Target, a glutaredoxin from Gammaproteobacteria: MSNIIIYTTAYCPYCVHAKRLLDSKTIEYTEISVGSDPTKRADMMQKSQRRTVPQIFNGDTHIGDCMELYGFESDGTLDKLLA

Starting binder, a nanobody (VHH): EVQVVESGGGLVQPGGSLRLSCAASGFTFGFGSRSVAWYRQAPGNQHERVAIILTSGNIHYRDSVKGRFTISRDNAKNTGYLQMNSLKSEDTAVYYCATFEDPPDRWYGAIYYWGQGTQVTVSS

Modelled complex:
């Protein structure tokens, strides 16, 4: 069973696009809003080495941001990463 | 302003090797590991990503190049590399390097950079 997590914030178009891709694959995911929560933002930064949302994980495995997620879809490997 | 310059392309026979370089400079937020992605575009086709190394260190390859291409980076030099071995005619394309920088003043909107590309031609 995969454990898909997406870090997001409000008013984030890339977050909307990333969620749309996951929804199109009927993927269940946990959304963690990092808005004004410095603890959640720090956790995302530590695990991804990124400062921006969205960031997508499967358990402890960093998958990437929105552009990187769509890149995996385009090259046919995203379903394996999400499994 | 970040500038990305690809180099190392050329004409090579099938089975040959090339090493592409991706020199990046002008980072405003300069530090640490950066993602490096290599894309290619053959005439009449859309861009396709062939390899990526994420900021987290994870490396992924397109299936058609897996085992033949190796991506790497040298963070001290802000340079990425793509070692291409066992080249085939279908690898003929313009190869582009892309990198990303997260701005310090907001939580979204990563800034993407890529260069003009370098031509790789695999032909007898």
């Amino acid at each position: 069973m995969s454990n898909i997590i997406i870090y997001t914030t409000a008013y984030c178009p890339y977050c909307v696009h990333a969620k749309r891709l996951l929804d199109s694959k009927t993927i269940e995911y946990t959304e963690i809003s990092v808005g004004s929560d410095p603890t959640k933002r720090a956790d995302m930064m530590q695990k991804s080495q990124r400062r921006t949302v969205p960031q997508i994980f499967n358990g402890d495995t960093h998958i990437g941001d929105c552009m990187e997620l769509y890149g995996f879809e385009s090259d046919g490997t995203l379903d394996k990463l999400l499994a | 302003e970040v500038q990305v310059v690809e180099s190392g392309g050329g004409l090579v026979q099938p089975g040959g090797s090339l090493r592409l370089s991706c020199a990046a400079s002008g980072f405003t937020f300069g530090f640490g590991s950066r993602s490096v992605a290599w894309y290619r575009q053959a005439p009449g086709n859309q861009h396709e990503r062939v390899a990526i190394i994420l900021t987290s260190g994870n490396i992924h390859y397109r299936d058609s190049v897996k085992g033949r291409f190796t991506i790497s980076r040298d963070n001290a030099k802000n340079t990425g590399y793509l070692q291409m071995n066992s080249l085939k005619s279908e690898d003929t394309a313009v190869y582009y390097c892309a990198t990303f920088e997260d701005p310090p003043d907001r939580w979204y909107g990563a800034i993407y950079y890529w260069g003009q590309g370098t031509q790789v031609t695999v032909s007898s």

The site spans a target loop running from Gln49 to Val53, which includes Arg50 and Arg51, a strand around His62, and a helix carrying Met67, Glu68, Phe72 and Asp75. The binder's CDR3 lies along the loop and reaches target Arg41 and the active-site Cys12. Its CDR2 bridges loop, strand and helix, while framework residues also meet the helix. Numbering is sequential along each chain and follows no antibody scheme. Every structure and every effect on binding described here is a computed prediction, not a measurement.

Each step alters the running best, initially the starting binder. The first makes two replacements in CDR3, Asp102 to His and Pro103 to Glu. Asp102 forms a salt bridge with target Arg50 and hydrogen bonds to Thr52 and the backbone of Arg51, while the backbone of binder Pro103 also bonds to Arg51. Once both are made, the binder is predicted to grip the target far more loosely than the running best does. It cannot be placed reliably on the target. Losing the aspartate's bonds is a plausible cause, though the replacements cannot be judged separately.

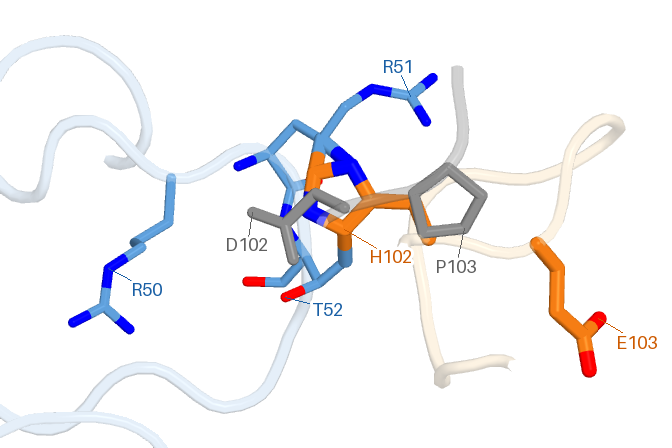
Asp102 to His and Pro103 to Glu beside target Arg50, Arg51 and Thr52, with old side chains gray, new ones orange and target residues blue. The close-ups each come from a single predicted structure, whose polar contacts are dashed; the description keeps to bonds found in a majority of the models.

Next comes Arg106 to Ile, at a CDR3 residue that only grazes target Arg51 and Thr52. The change badly hurts predicted binding, and the binder's position becomes uncertain. Such faint contacts do not explain so large a loss.

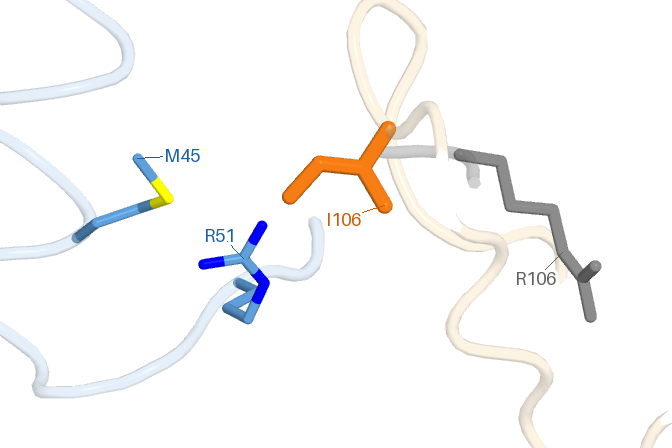
Arg106 to Ile, with target Met45 and Arg51.

Ala110 to Leu enlarges a CDR3 side chain that lightly brushes target Arg50, Thr52 and Asp65. In terms of modelled binding, this makes the binder far inferior to the running best. No dependable complex emerges. There may be room for a methyl group here but not for a branched leucine.

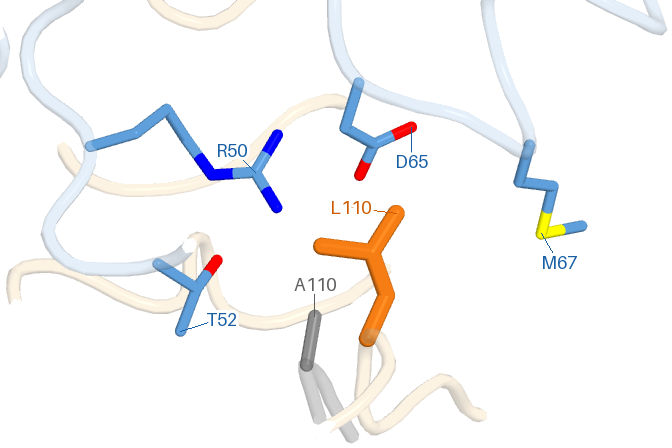
Ala110 to Leu, laid onto the earlier design's pose, near target Arg50, Thr52, Asp65 and Met67.

Asp102 to Lys reverses the charge of the binder residue that pairs with target Arg50 and bonds to Arg51 and Thr52. Once it is introduced, the nanobody is expected to become a much weaker binder. Its contacts cannot be assigned, but lysine would presumably repel the arginines, and its amine cannot accept hydrogen bonds as a carboxylate does.

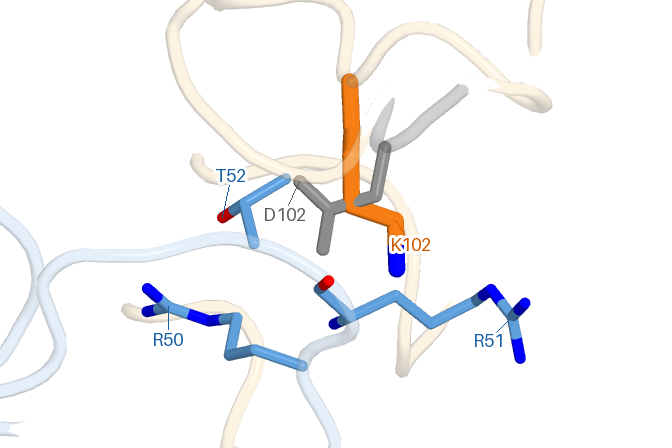
Asp102 to Lys, with target Arg50, Arg51 and Thr52.

Asp102 to Trp exchanges the same partner of target Arg50 for a large, neutral ring system. In silico, this should sharply lower affinity. The binding arrangement is again unresolved. Since a neutral residue also fares badly, repulsion alone is unlikely to explain this position, which probably needs a compact acid.

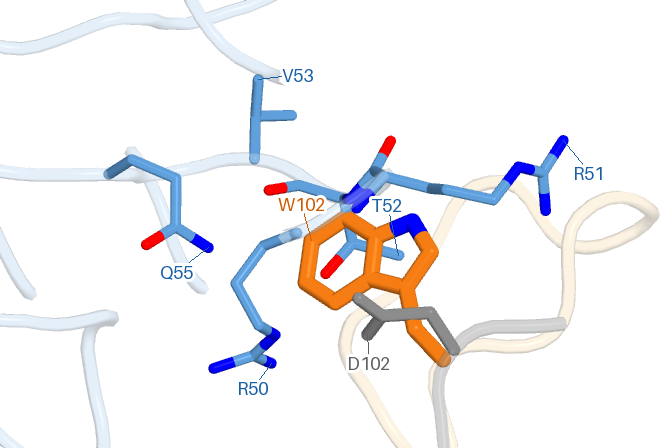
Asp102 to Trp, laid onto the earlier design's pose, beside target Arg50 through Val53 and Gln55.

Further along CDR3, the next step is Trp107 to Asp. The tryptophan rests against target Gly35 and Arg41, and its backbone hydrogen bonds to that of Val53. For this binder, the replacement is predicted to help binding, and it enters the running best. Asp107 keeps the backbone bond and the contact with Arg41, and adds salt bridges to target Arg41 and Arg51. Binder Arg106 also gains a backbone hydrogen bond to Arg51. This basic patch seems better served by an opposite charge than by aromatic bulk.

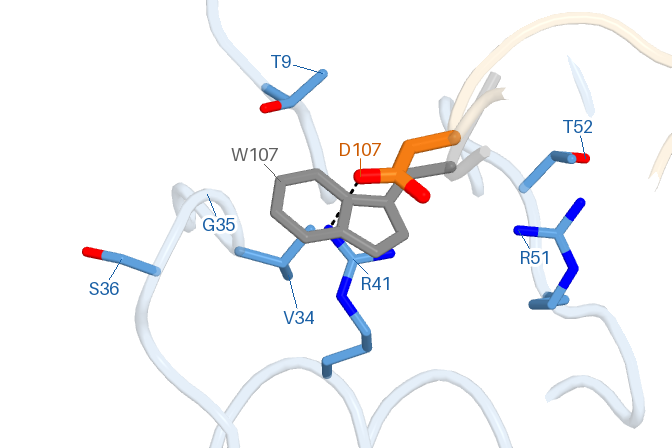
Trp107 to Asp among target Thr9, Gly35, Arg41, Arg51 and Thr52.

In CDR2, Thr55 to Ser removes a methyl group from a residue that bonds to the backbone of target Ser48 and lies against Gln49 and Arg50. With this made, the binder is predicted to grip more tightly than the running best does, so Ser55 is carried forward with Asp107. Serine retains the hydrogen bond and the Arg50 contact, though here it does not lean on Gln49. No new contact explains the gain; the smaller residue may simply fit more easily.

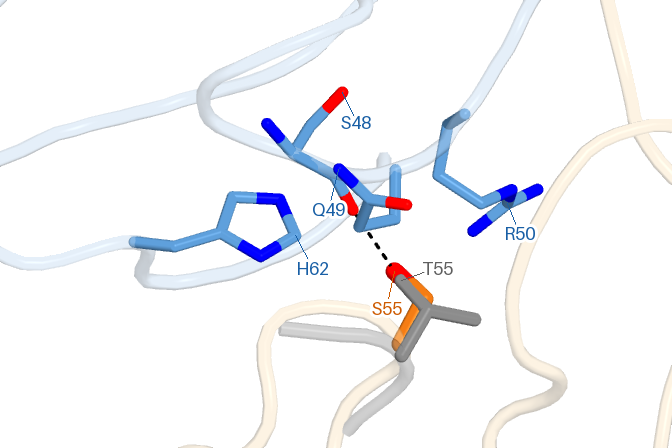
Thr55 to Ser, with target Ser48, Gln49, Arg50 and His62.

Asn58 to Pro in CDR2 comes together with Gly109 to Asp in CDR3. The asparagine hydrogen bonds to the backbone of target His62, and the glycine pairs backbone to backbone with target Val53. The double change severely hurts computed binding and leaves no trustworthy placement. Proline cannot supply asparagine's bond, and a side chain at 109 may crowd the backbone pairing, so either could be responsible.

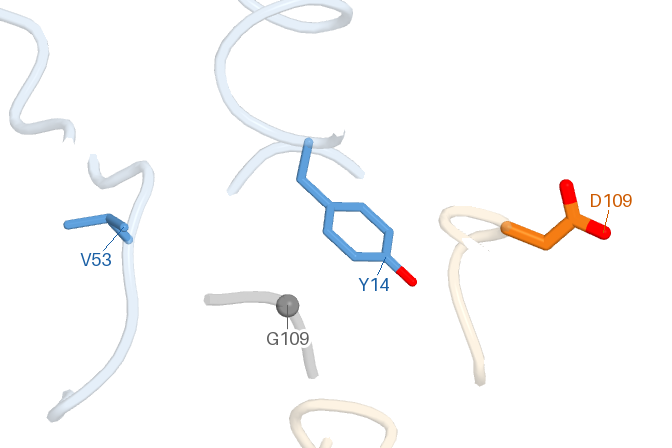
Gly109 to Asp, laid onto the earlier design's pose, near target Tyr14 and Val53.

Gly109 to Ile alters only that backbone partner of target Val53. For predicted binding, it leaves the binder far inferior to the running best. The new contacts are uncertain. Glycine probably permits a close approach or a backbone shape that larger residues cannot, which would also fit the aspartate variant.

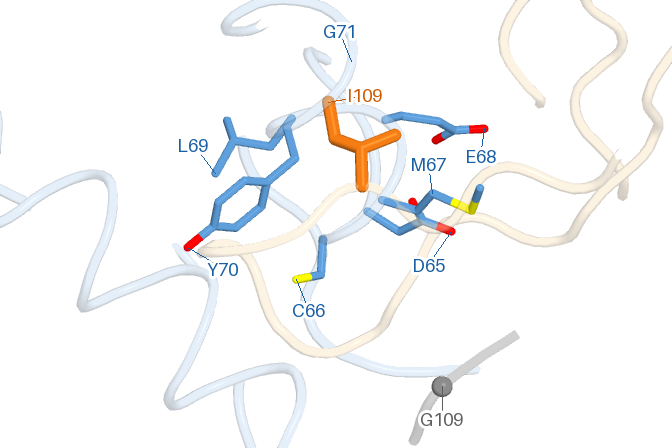
Gly109 to Ile, laid onto the earlier design's pose, with target Asp65 through Gly71.

Ser56 to Asp puts a charge on a CDR2 residue that nestles against target Ser48 and His62 and hydrogen bonds to the histidine. Once it is introduced, the nanobody becomes a much weaker binder in the prediction. Asp56 only skims target Ser48, Gln49 and His62. Its binder neighbours suffer too: Leu54 leaves target Ile63, and Ser55 and Asn58 lose their bonds to the target backbone. A larger, strongly hydrated carboxylate appears to unseat this stretch of CDR2.

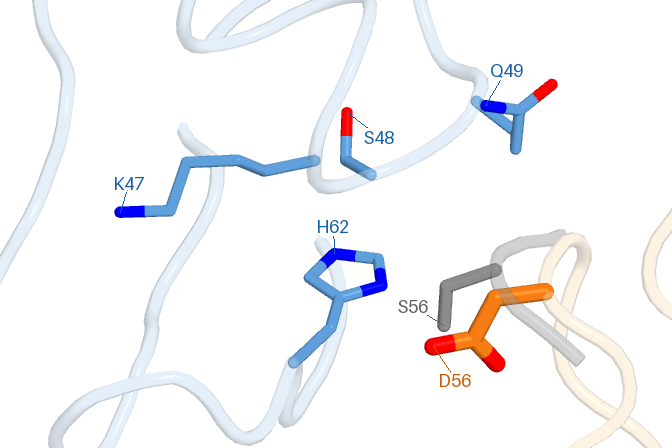
Ser56 to Asp, with target Lys47, Ser48, Gln49 and His62.

Phe100 to His and Tyr108 to Asp alter two aromatic residues of CDR3. The phenylalanine lies against target Arg50, and the tyrosine covers target Cys12, Pro13 and Tyr14. In silico, the pair should raise affinity, and both replacements join the running best.

His100 still meets Arg50, while Asp108 keeps only Cys12. Binder Phe31 and Pro104 now press against target Arg51, and binder Asp102 against Arg50. In exchange, Arg51 loses its salt bridge to binder Asp107 and its bonds to the backbones of Pro103 and Arg106. The gain may come from closer packing around the arginines, but neither replacement can be credited alone.

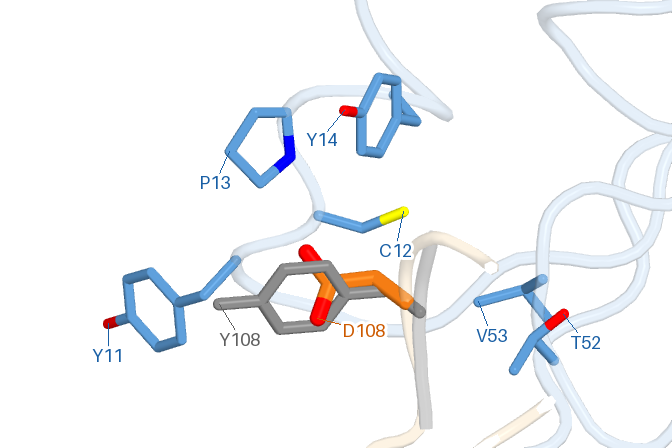
Tyr108 to Asp beside target Tyr11 through Tyr14, Thr52 and Val53.

His100 to Asn is paired with Asp102 to Glu. Both old residues touch target Arg50, and the aspartate holds its salt bridge there along with its bonds to Arg51 and Thr52. For this binder, the pair is expected to hinder binding, and it is not kept. Asn100 scarcely reaches target Arg50 and Glu68, whereas Glu102 preserves the salt bridge and hydrogen bonds. Binder Ser56 gains a backbone bond to target Ser48, but Glu102 and Pro104 do not pack against target Arg51, and Asp107 leaves target Thr9. The missing ring, the longer acid or both may loosen the fit.

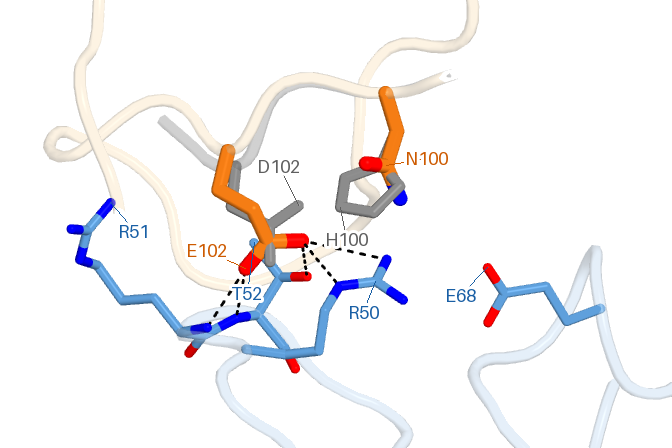
His100 to Asn and Asp102 to Glu, with target Arg50, Arg51, Thr52 and Glu68.

Tyr112 to Lys replaces a CDR3 ring that sits against target Asp65 and Met67 and hydrogen bonds to Asp65 and Glu68. The change greatly hurts predicted binding, with no clear docking arrangement. Although lysine complements the nearby acids in charge, it probably cannot reproduce the ring's packing and precisely held hydroxyl.

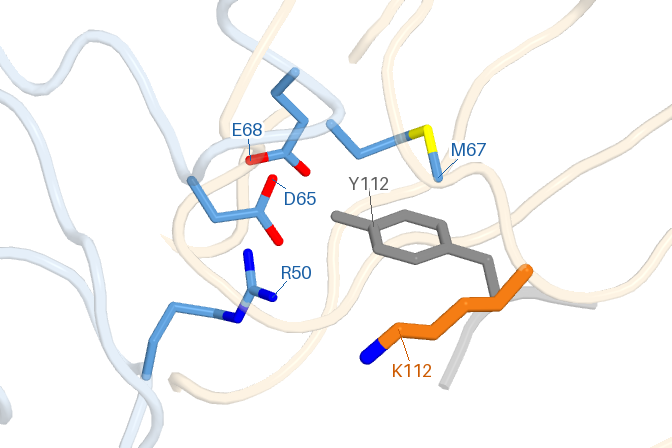
Tyr112 to Lys, laid onto the earlier design's pose, near target Arg50, Asp65, Met67 and Glu68.

In CDR1, Phe31 to Ile changes a residue in contact with target Met45, Gln49, Arg50 and Arg51. In terms of computed binding, the variant is far inferior to the running best. Ile31 finds no lasting contact, the binder shifts on the target, and binder Pro104 parts from Arg51. Hydrophobicity alone seems insufficient, and a broad, flat ring may be needed to span these long side chains.

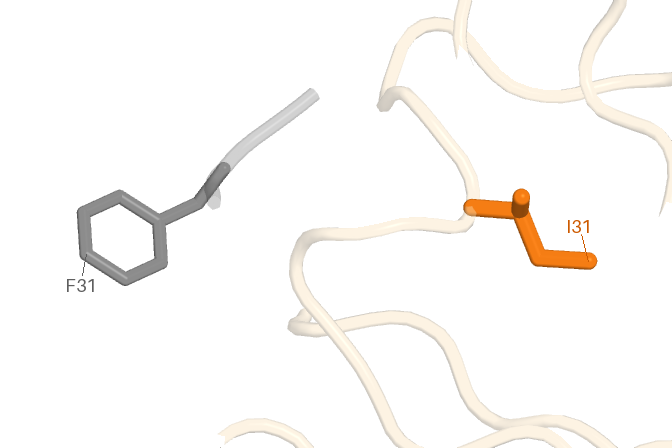
Phe31 to Ile, with the old binder laid onto the new pose and no target residue near enough to draw.

Pro104 to Trp places a bulky residue where a CDR3 proline leans on target Arg51. Once it is made, the binder is expected to hold the target much more loosely than the running best does. Where it would sit is unclear. The loop may depend on proline's rigidity, or lack space for an indole.

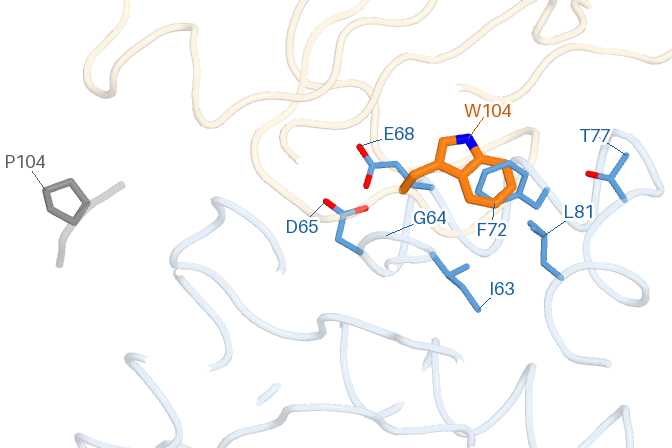
Pro104 to Trp, laid onto the earlier design's pose, with target Ile63, Asp65, Glu68, Phe72 and Leu81.

Ser55 to Tyr revisits the CDR2 residue that bonds to the backbone of target Ser48 and, in the running best, touches Gln49 and Arg50. This change strongly hurts modelled binding. Tyr55 bonds to the backbones of target Lys47 and Ser48 and contacts Ser48, Gln49 and His62. However, binder Ser56 loses its Ser48 contact and His62 bond, and binder Leu54 loses target Ile63. The ring apparently displaces its neighbours, consistent with serine also outranking threonine.

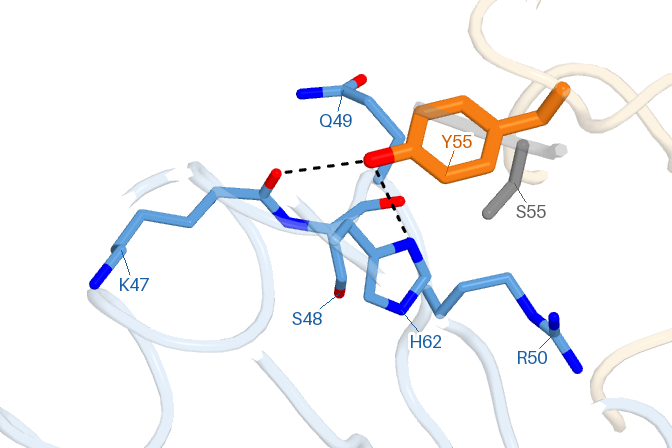
Ser55 to Tyr beside target Lys47 through Arg50 and His62.

Tyr112 to Asp substitutes a short acid for the binder ring that engages target Asp65, Met67 and Glu68. The resulting binder is predicted to be far inferior to the running best, and no reliable geometry is found. As with lysine, losing the ring and hydroxyl is the likely cost, perhaps compounded here by repulsion from the target's acids.

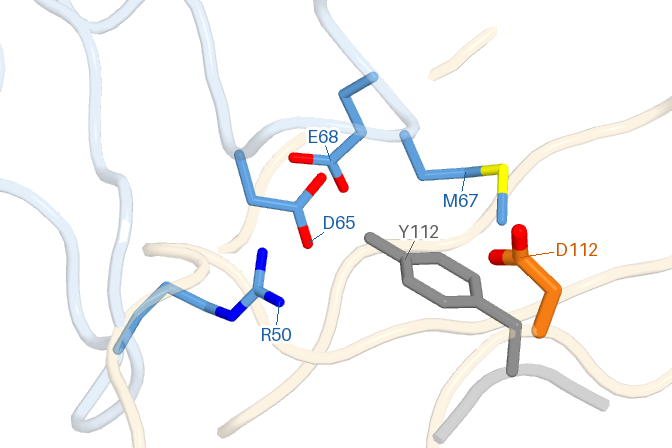
Tyr112 to Asp, laid onto the earlier design's pose, near target Arg50, Asp65, Met67 and Glu68.

His100 to Asp with Asp102 to Tyr swaps the positions of a ring and an acid, where the histidine flanks target Arg50 and the aspartate engages Arg50, Arg51 and Thr52. With both introduced, the nanobody is computed to be a far weaker binder. Its interface is undefined. An acid at 100 seemingly cannot stand in for the one at 102, though each replacement's share is unknown.

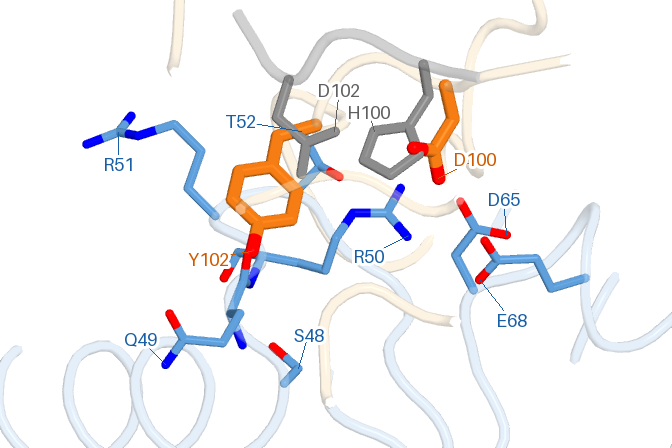
His100 to Asp and Asp102 to Tyr, laid onto the earlier design's pose, with target Ser48 through Thr52, Asp65 and Glu68.

Ser33 to Asp adds a charge in CDR1, at a residue in only glancing contact with target Gln49. In silico, it should lower affinity substantially, and the binder has no well-defined position. The serine's slight contact does not account for this.

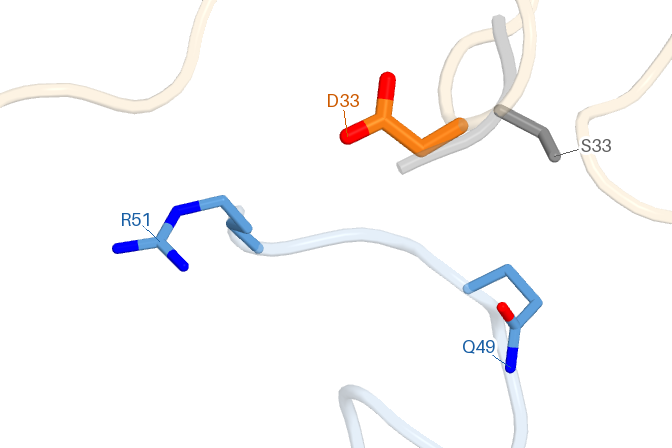
Ser33 to Asp, with target Gln49 and Arg51.

The best design overall carries Thr55 to Ser, Phe100 to His, Trp107 to Asp and Tyr108 to Asp. It is predicted to bind far better than the start, with a confidently modelled interface.

Its sequence: EVQVVESGGGLVQPGGSLRLSCAASGFTFGFGSRSVAWYRQAPGNQHERVAIILSSGNIHYRDSVKGRFTISRDNAKNTGYLQMNSLKSEDTAVYYCATHEDPPDRDDGAIYYWGQGTQVTVSS

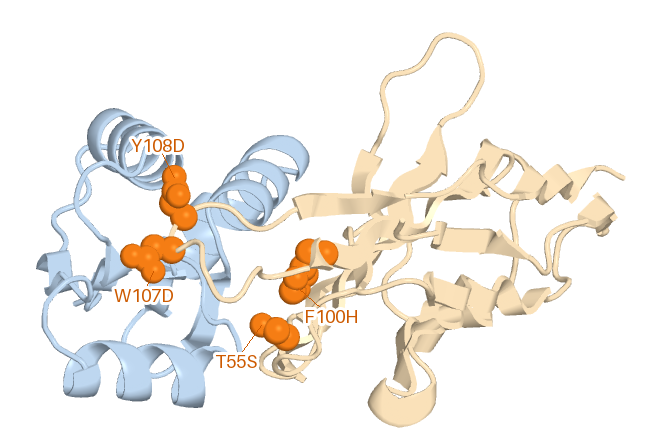
The whole final complex, with the target pale blue, the binder pale orange and side chains that differ from the start as orange spheres.

The predictions favor a binder that meets this target's arginines with well-placed short acids: Asp102 for target Arg50 and the adjoining loop, and Asp107 for target Arg41. They also favor rings against that loop, namely binder Phe31, Pro104 and probably a ring at 100, although His100 and Asp108 are supported only as a pair. At target Asp65, Met67 and Glu68, they prefer binder Tyr112, which both packs and hydrogen bonds, to either charged residue tried.

Where the chains come close, the predictions favor small binder residues: Ser55 and Ser56 near target Ser48 and His62, Gly109 against the backbone of target Val53, and Ala110 beside it. Binder Ser35, Arg49, Ile52, Leu54, His60 and Arg62 cover the helical face around target Glu68, Phe72 and Asp75, but their preferences are untested.

The changes to avoid, on these predictions, are added bulk at binder positions 55, 104, 109 and 110, loss of the acid at 102, and loss of the aromatic rings at 31 and 112. Negative charge is not favored everywhere, as aspartate at 33 and 56 shows. Nor does light contact mean a position is free to change, since replacing binder Ser33, Arg106 or Ala110 each carries a large predicted cost.